# Side-chain changes in a nanobody designed against bacterial glutaredoxin

Target, a bacterial glutaredoxin: MAKVVIYTVDYCPYCNKAKKLLKEKCIEFEDHDITANETEGRKQLGEMLGIEGRVSVPQIIINGKHIGGYTDLKALDESGKLDELFNSPTN

Starting nanobody: EVQLVESGGGLVQTGDSLRLSCAASGSSSSTYLMAWFRQAPGKQRELVARVHLNGRIDYADFAKVRFTISRDTAKQTVYLQMSSLRPEDTAVYYCAVKELFTSYWGQGTQVTVSS

The predicted pose of the binder on its target:
């Protein structure tokens, strides 16, 4: 079963949409809420992910692979590839 | 919490190759930013190479040609292939994993390159 990690801030609508999508597909995930240290959290998240400039939320990682944000997760779901990852162990 | 175990160091001659390995383990271990650093006696610890979560790789200038970092996500392991080793590469090589607000370090593996 795929391991999902998501980085969020509590006021972010797309963060909530991402979590809703995962819950609807019965996918467990680890939520890292950075609201309390948002400025530094976004800076470190960008460095960790390899993103230059401003990093957006949510940021979604599945089996250690950076998927992107909500729109990327939704595209992955619409193509059927999210379901394929759910049925595959870690590469 | 992430635990890191480096291996593959040793004594080699100038021009030799070595491959370092670093295995990450722990209850919440997933592949994040993984890196190799090195520290020669009396010098500051310096980055050698790192692989970001999105697959982007950065090398220090001295490492760009001679060293290759790679990652096996299934084993949560990062490698450093070192070729054309020189005496100035002599150092303790450390594996590091960066999570948000936290960095984890291994104990290091000694690489000694004789002339």
């Amino acid at each position: 079963m795929a391991k999902v990690v998501i980085y969020t801030v509590d006021y972010c609508p797309y963060c909530n949409k991402a979590k809703k999508l995962l819950k609807e597909k019965c996918i467990e995930f680890e939520d890292h809420d950075i609201t309390a240290n948002e400025t530094e959290g976004r800076k470190q998240l960008g460095e960790m992910l390899g993103i230059e400039g401003r990093v957006s939320v949510p940021q979604i990682i599945i089996n250690g692979k950076h998927i992107g944000g909500y729109t990327d997760l939704k595209a992955l779901d619409e193509s059927g590839k999210l379901d394929e990852l759910f049925n595959s162990p870690t590469n | 919490e992430v635990q890191l175990v480096e291996s593959g160091g040793g004594l080699v001659q100038t021009g030799d190759s070595l491959r370092l390995s670093c295995a990450a383990s722990g209850s919440s271990s997933s592949t994040y930013l993984m890196a190799w650093f090195r520290q020669a006696p009396g010098k500051q610890r310096e980055l050698v190479a790192r692989v970001h979560l999105n697959g982007r790789i950065d090398y220090a200038d001295f490492a760009k040609v001679r060293f290759t970092i790679s990652r096996d996500t299934a084993k949560q392991t990062v490698y450093l292939q070192m070729s054309s080793l020189r005496p100035e590469d002599t150092a303790v090589y450390y594996c590091a994993v960066k999570e948000l607000f936290t960095s984890y370090w291994g104990q290091g593996t000694q690489v000694t390159v004789s002339s």

The site centred on the target's helical stretch from Glu40 to Leu49, the following loop, and the strand residues Tyr7 and Ile61. The binder's Tyr32 and Leu33 (CDR1) rested against target Met48, CDR2 gripped the end of the helix, and Leu100 and Phe101 (CDR3) covered its earlier turns.

All structures and binding effects here were computed predictions, not measurements. Numbering is sequential along each chain, with no antibody scheme. Residues belong to the binder unless labelled as the target's, and "the template" means the best design at that point.

## 1. Leu53 to Arg

The Arg53 mutant was predicted to be a far worse binder than the template. Leu53 had packed against target Leu49 and Ile61 while its backbone hydrogen-bonded to that of target Met48. The mutant could not be placed reliably, but putting a charge against that greasy patch was probably costly. Leu53 stayed.

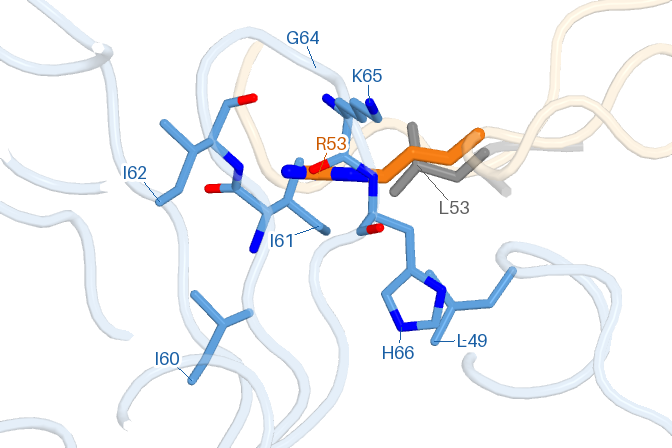
Leu53 (gray) to Arg (orange), overlaid on the template's pose, with target residues including Leu49, Ile61 and His66 in blue. In every panel, a dashed line is a polar contact in that particular model; the description keeps to bonds found in a majority of the models.

## 2. Tyr32 to Ile

Once Ile32 was introduced, the modelled interaction weakened, and the change was dropped. Tyr32 had leaned on target Met48, and no dependable pose emerged for its replacement. Hydrophobicity alone was apparently insufficient, and isoleucine's branching near the backbone may have suited the loop poorly.

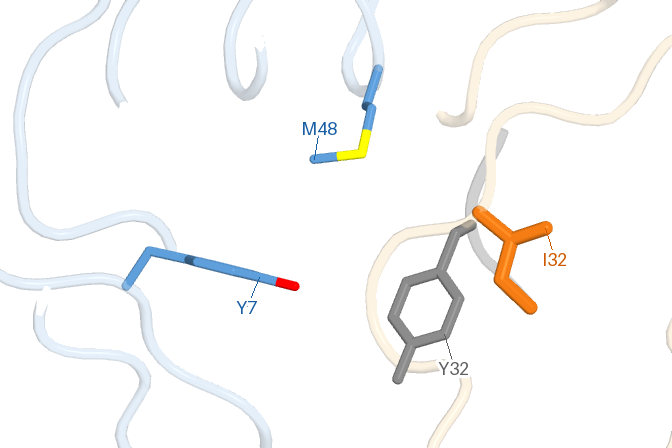
Tyr32 to Ile, beside target Tyr7 and Met48.

## 3. Tyr32 to Phe

The Phe32 mutant's predicted affinity was roughly maintained. Its ring only grazed target Met48, where tyrosine had packed, suggesting that neither the hydroxyl nor that closer contact contributed much. The template kept Tyr32.

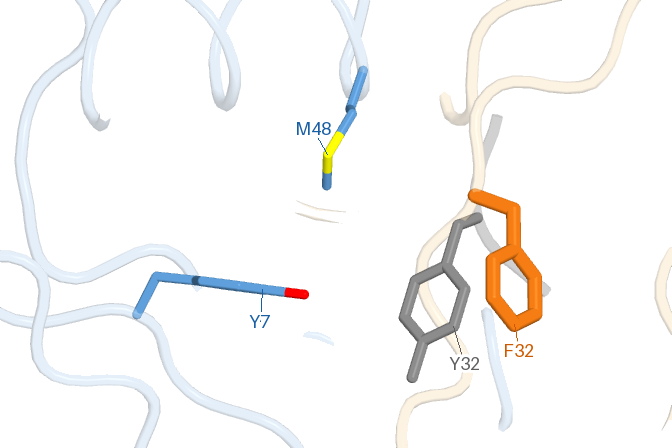
Tyr32 to Phe, beside target Tyr7 and Met48.

## 4. Ser29 to Val

Valine at position 29 moved predicted binding in no clear direction. Both residues merely brushed target Lys3, so the added hydrophobic surface presumably had little to bury against. Ser29 remained.

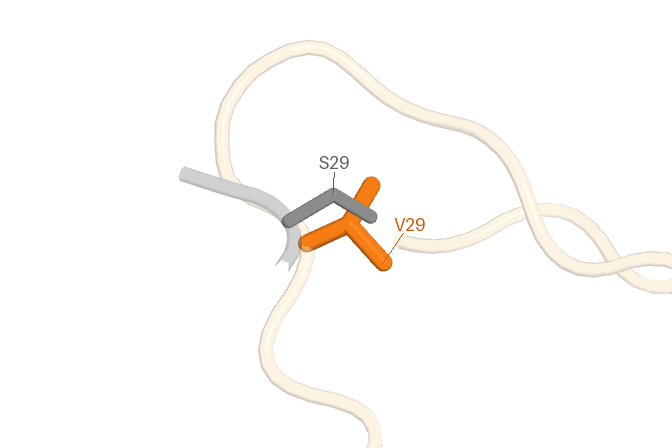
Ser29 to Val, with no target residue near enough to draw.

## 5. Leu33 to Ala

The Ala33 mutant was computed to bind worse than the template and was set aside. Leu33 had covered target Glu47 and Met48. No trustworthy pose was obtained, but a lone methyl group probably could not reach far enough to replace that packing.

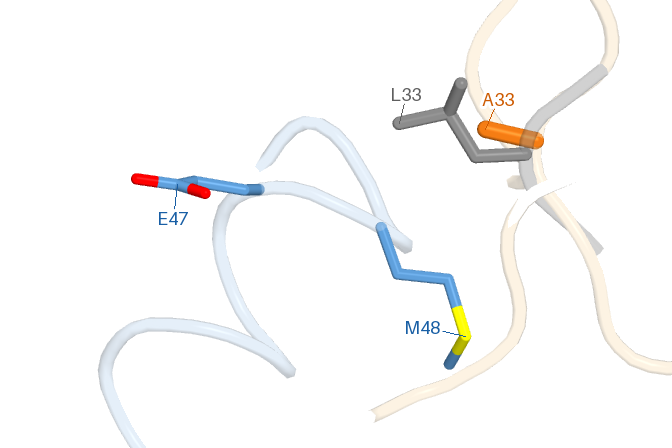
Leu33 to Ala, with target Glu47 and Met48.

## 6. Ser28 to Trp, Ser29 to Thr, Leu33 to Ile and Arg56 to Tyr

With these changes in place, the predicted interaction weakened, and none was kept. In the template, Ser28's backbone had hydrogen-bonded to target Lys3, Ser29 was peripheral, and Leu33 lay on the helix. Arg56 had formed a salt bridge with target Glu52 and a hydrogen bond to the backbone of target Gly50.

Tyrosine cannot preserve that charge pair, which is one plausible cost. With the pose uncertain and the changes combined, no single one could be blamed.

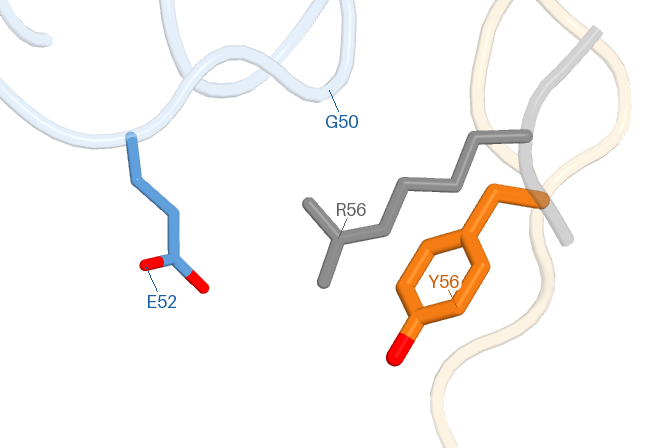
Arg56 to Tyr, with target Gly50 and Glu52.

## 7. His52 to Tyr

The Tyr52 mutant's expected affinity held about level. Tyrosine kept the packing against target Leu49 and Gly50, but exchanged histidine's hydrogen bond to the backbone of target Glu47 for packing on that residue.

Elsewhere, Leu53 gained packing with target Met48, while Arg50's salt bridge and Leu33's contact with target Glu47 disappeared, as did Arg56's packing against target Gly50. Gains and losses may have cancelled, and the template was unchanged.

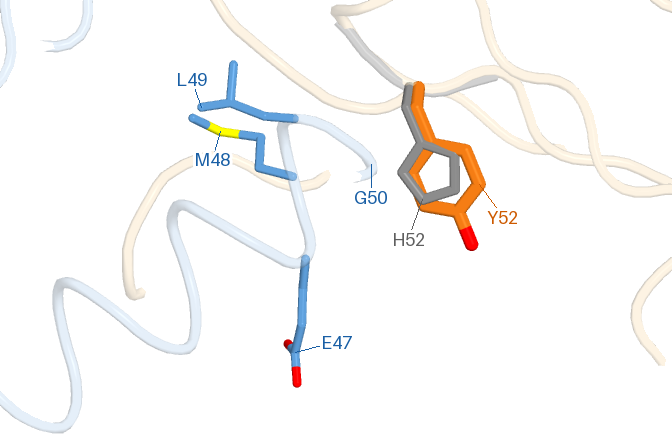
His52 to Tyr, with target Glu47, Met48, Leu49 and Gly50.

## 8. Tyr32 to Trp, Leu53 to Thr, Glu99 to Tyr and Phe101 to Met

This combination sent predicted binding downward and was discarded. Tyr32 had contacted target Met48, Glu99 had skimmed target Gln44 and Met48, and Phe101 had lain across target Asn37, Glu40, Gly41 and Gln44.

Glycine leaves a shallow spot on a helix that can suit a flat ring, so losing Phe101 may have hurt. So might the shorter, more polar Thr53 facing target Leu49 and Ile61. Without a reliable pose, both remained guesses.

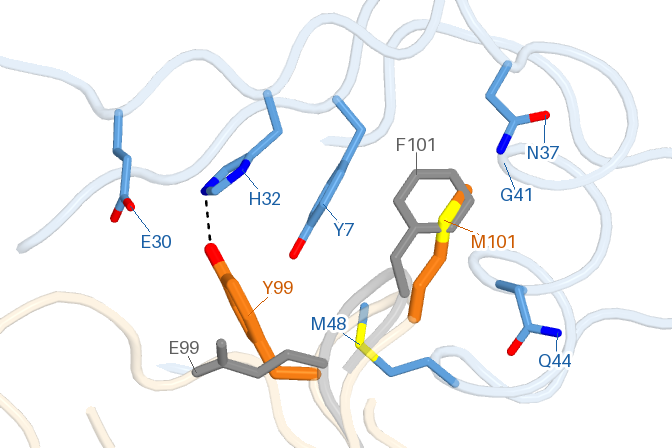
Phe101 to Met and Glu99 to Tyr, with target residues including Asn37, Gly41, Gln44 and Met48.

## 9. Tyr32 to Trp

The Trp32 mutant was modelled as about as good a binder as the template. The larger ring reached target Val5 and Ile61 as well as Met48, yet the extra contact brought no evident benefit. It was not adopted.

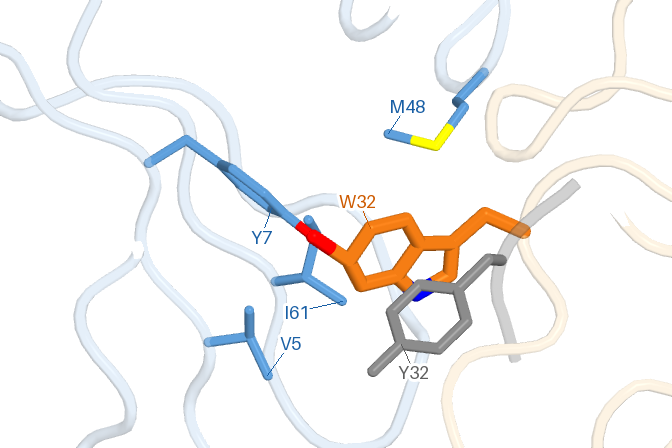
Tyr32 to Trp, with target Val5, Tyr7, Met48 and Ile61.

## 10. Tyr32 to Asn

Once Asn32 was introduced, the predicted interaction strengthened. Asparagine hardly reached target Met48, but neighbouring Thr31 now packed there and hydrogen-bonded to target Tyr7. Arg56 lost its hydrogen bond to the backbone of target Gly50.

A small polar residue may have let CDR1 settle in a way that the rings and branched isoleucine did not. This mutant became the template.

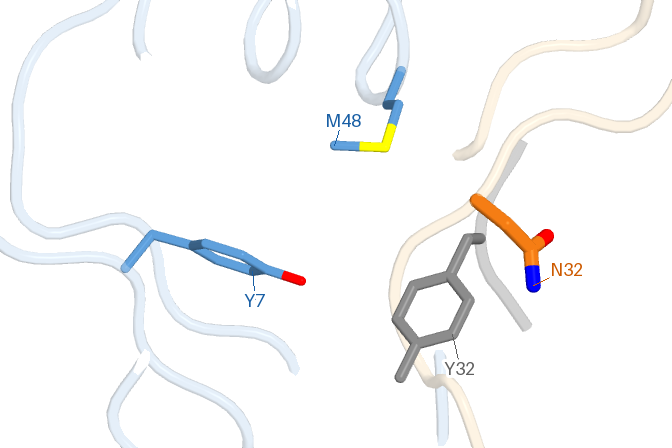
Tyr32 to Asn, beside target Tyr7 and Met48.

## 11. Ser29 to Asn

The Asn29 mutant's computed affinity was essentially unchanged. Neither residue held a steady contact with the target, consistent with the earlier tolerance of valine. Thr31's hydrogen bond to target Tyr7 vanished without obvious cost. The template kept serine.

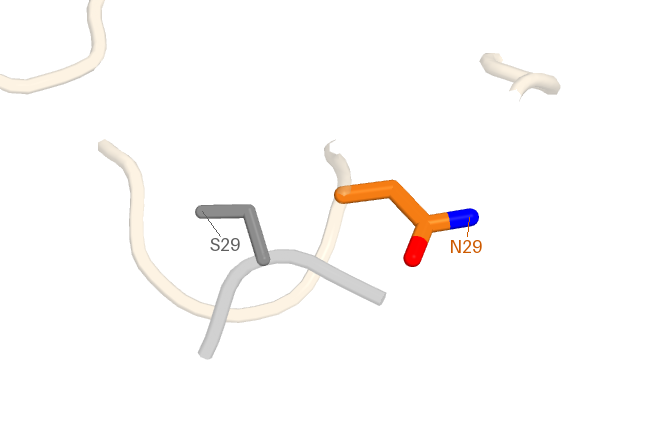
Ser29 to Asn, with no target residue within drawing range.

## 12. Thr31 to Ser, Leu53 to Tyr, Glu99 to Asp and Phe101 to Ile

Predicted binding went sharply downward with this set, which was rejected. It altered Thr31 against target Tyr7 and Met48, Leu53 against target Leu49 and Ile61, Phe101 along the helix, and the lightly engaged Glu99. All three loops were affected and no convincing pose resulted, so this mutant alone could not locate the damage.

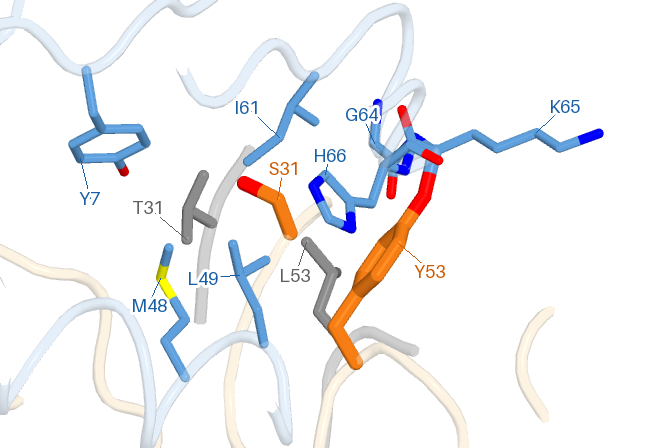
Leu53 to Tyr and Thr31 to Ser, with target residues including Tyr7, Met48, Leu49 and Ile61.

## 13. Glu99 to Asp

The Asp99 mutant was predicted to bind far worse than the template. Glu99 had only skimmed target Gln44 and Met48, and the mutant had no reliable pose, so contacts did not explain the drop. Bringing the charge closer to the backbone may have disturbed CDR3.

This change could have been enough to sink the previous combination, though that did not clear its companions. Glu99 stayed.

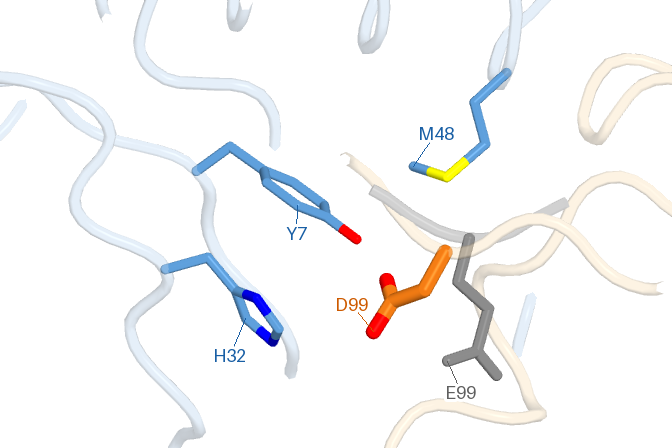
Glu99 to Asp, with target Tyr7, His32 and Met48.

## 14. Thr31 to Ala

With Ala31 in place, the modelled interaction strengthened. Alanine kept threonine's packing against target Tyr7 and Met48, added target Leu49, and hydrogen-bonded to that tyrosine through its backbone. The smaller side chain probably let the loop sit closer. Although Leu100 lost its packing with target Gln44 and Leu45, this became the template.

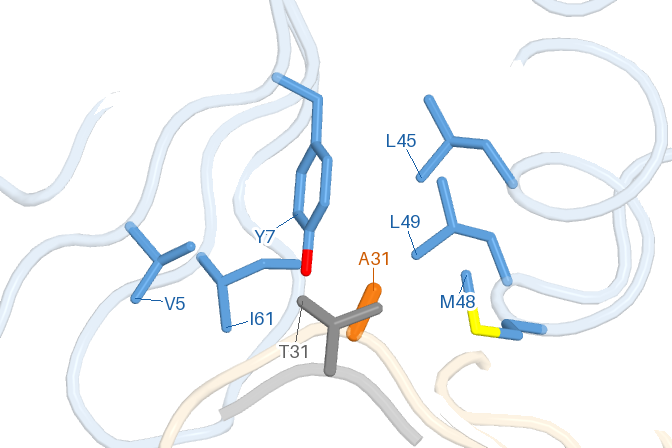
Thr31 to Ala, with target residues including Tyr7, Met48 and Leu49.

## 15. Leu33 to Phe

The Phe33 mutant's predicted affinity decreased greatly. Like leucine, the ring lay against target Glu47 and Met48. Meanwhile, Leu100 left target Met48 and regained target Gln44 and Leu45. The extra bulk may have shifted CDR3, but these modest differences did not readily explain so large a loss. The template retained leucine.

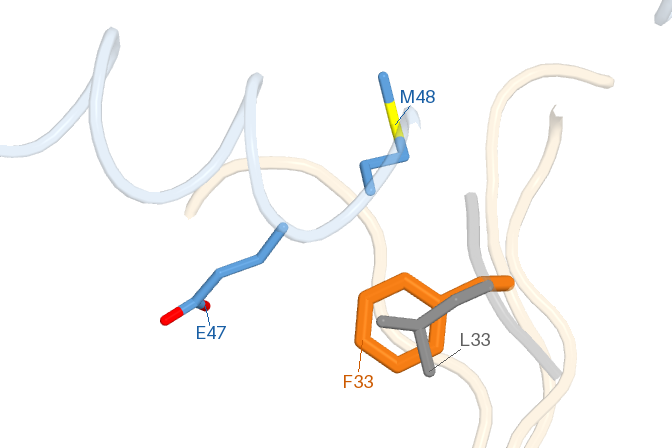
Leu33 to Phe, with target Glu47 and Met48.

## 16. His52 to Ser

Serine at position 52 moved predicted binding upward and was carried forward. Histidine had touched target Gly50 and hydrogen-bonded to the backbone of target Glu47. Serine instead packed against target Leu49, while Asn54 lost its backbone-to-backbone bond with that residue.

Since hydrogen bonds were lost and bulky tyrosine had been neutral, an easier fit around the helix end seemed a plausible reason.

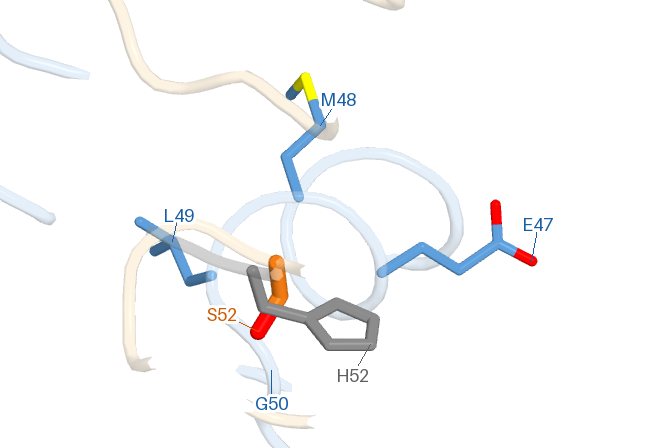
His52 to Ser, with target Glu47, Met48, Leu49 and Gly50.

## 17. Asn32 to Tyr

Restoring Tyr32 gave a worse predicted binder than the template. Where asparagine had made only light contact, tyrosine packed against target Tyr7, Met48 and Ile61, and Ser28, Asn54 and Leu100 recovered earlier contacts.

However, Ala31 lost its backbone bond to target Tyr7 and its packing with target Met48, and Ser29 came off target Lys3. The ring seemed to compete with Ala31 for the same surface. Asn32 stayed.

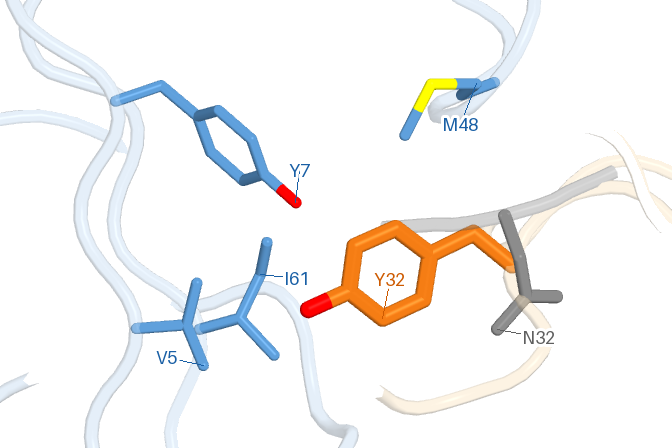
Asn32 to Tyr, with target Val5, Tyr7, Met48 and Ile61.

## 18. Ser28 to Thr, Ser30 to Gly, Leu33 to Phe and Glu99 to Gln

Once these changes were introduced, the computed interaction strengthened, and all were kept. Position 28 still had no steady contact, and Gly30 brushed target Val5, Tyr7 and Ile61, the last in place of target His32. Phe33 and Gln99 kept their predecessors' contacts, while Lys98 gained a hydrogen bond to target Gln44.

Phe33 had been very damaging alone, so context apparently mattered. Glycine's flexibility, the neutral Gln99 or the previously adopted Ser52 might have accommodated the ring, but no single change could be credited.

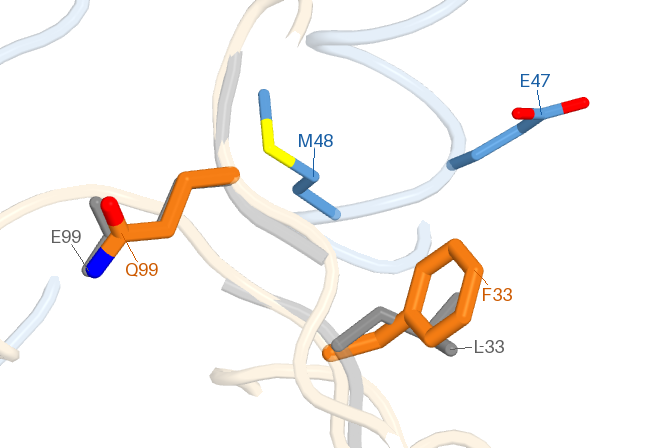
Leu33 to Phe and Glu99 to Gln, with target Glu47 and Met48.

## The final design and what the target wants

Mutant 18 was the best overall, with a confidently modelled interface and far better predicted binding than the starting nanobody.

Final sequence: EVQLVESGGGLVQTGDSLRLSCAASGSTSGANFMAWFRQAPGKQRELVARVSLNGRIDYADFAKVRFTISRDTAKQTVYLQMSSLRPEDTAVYYCAVKQLFTSYWGQGTQVTVSS

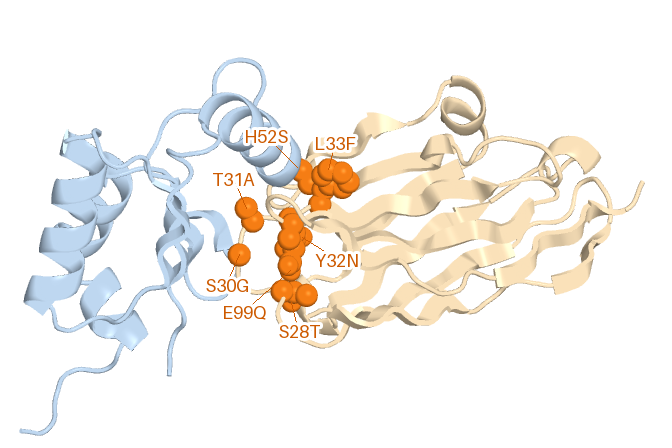
The final complex, with the target in pale blue, the binder in pale orange and side chains that differ from the start as orange spheres.

The predictions favored hydrophobic cover around target Tyr7, Met48, Leu49 and Ile61, supplied by a small Ala31 together with Leu53 and Leu100. Position 33 called for a sizeable nonpolar side chain, with phenylalanine succeeding only in the final context. Phe101 lay over target Gly41, although it was never changed alone. Around this core, Asn54 bonded to the target's backbone, Lys98 to target Gln44, and Arg56 paired with target Glu52.

Small polar residues were favored at positions 32 and 52, where aromatic rings offered no predicted advantage, while position 29 was tolerant. The changes to avoid were arginine at 53, aspartate at 99, isoleucine at 32, alanine at 33, and any bulk that displaces Ala31 from target Tyr7 and Met48.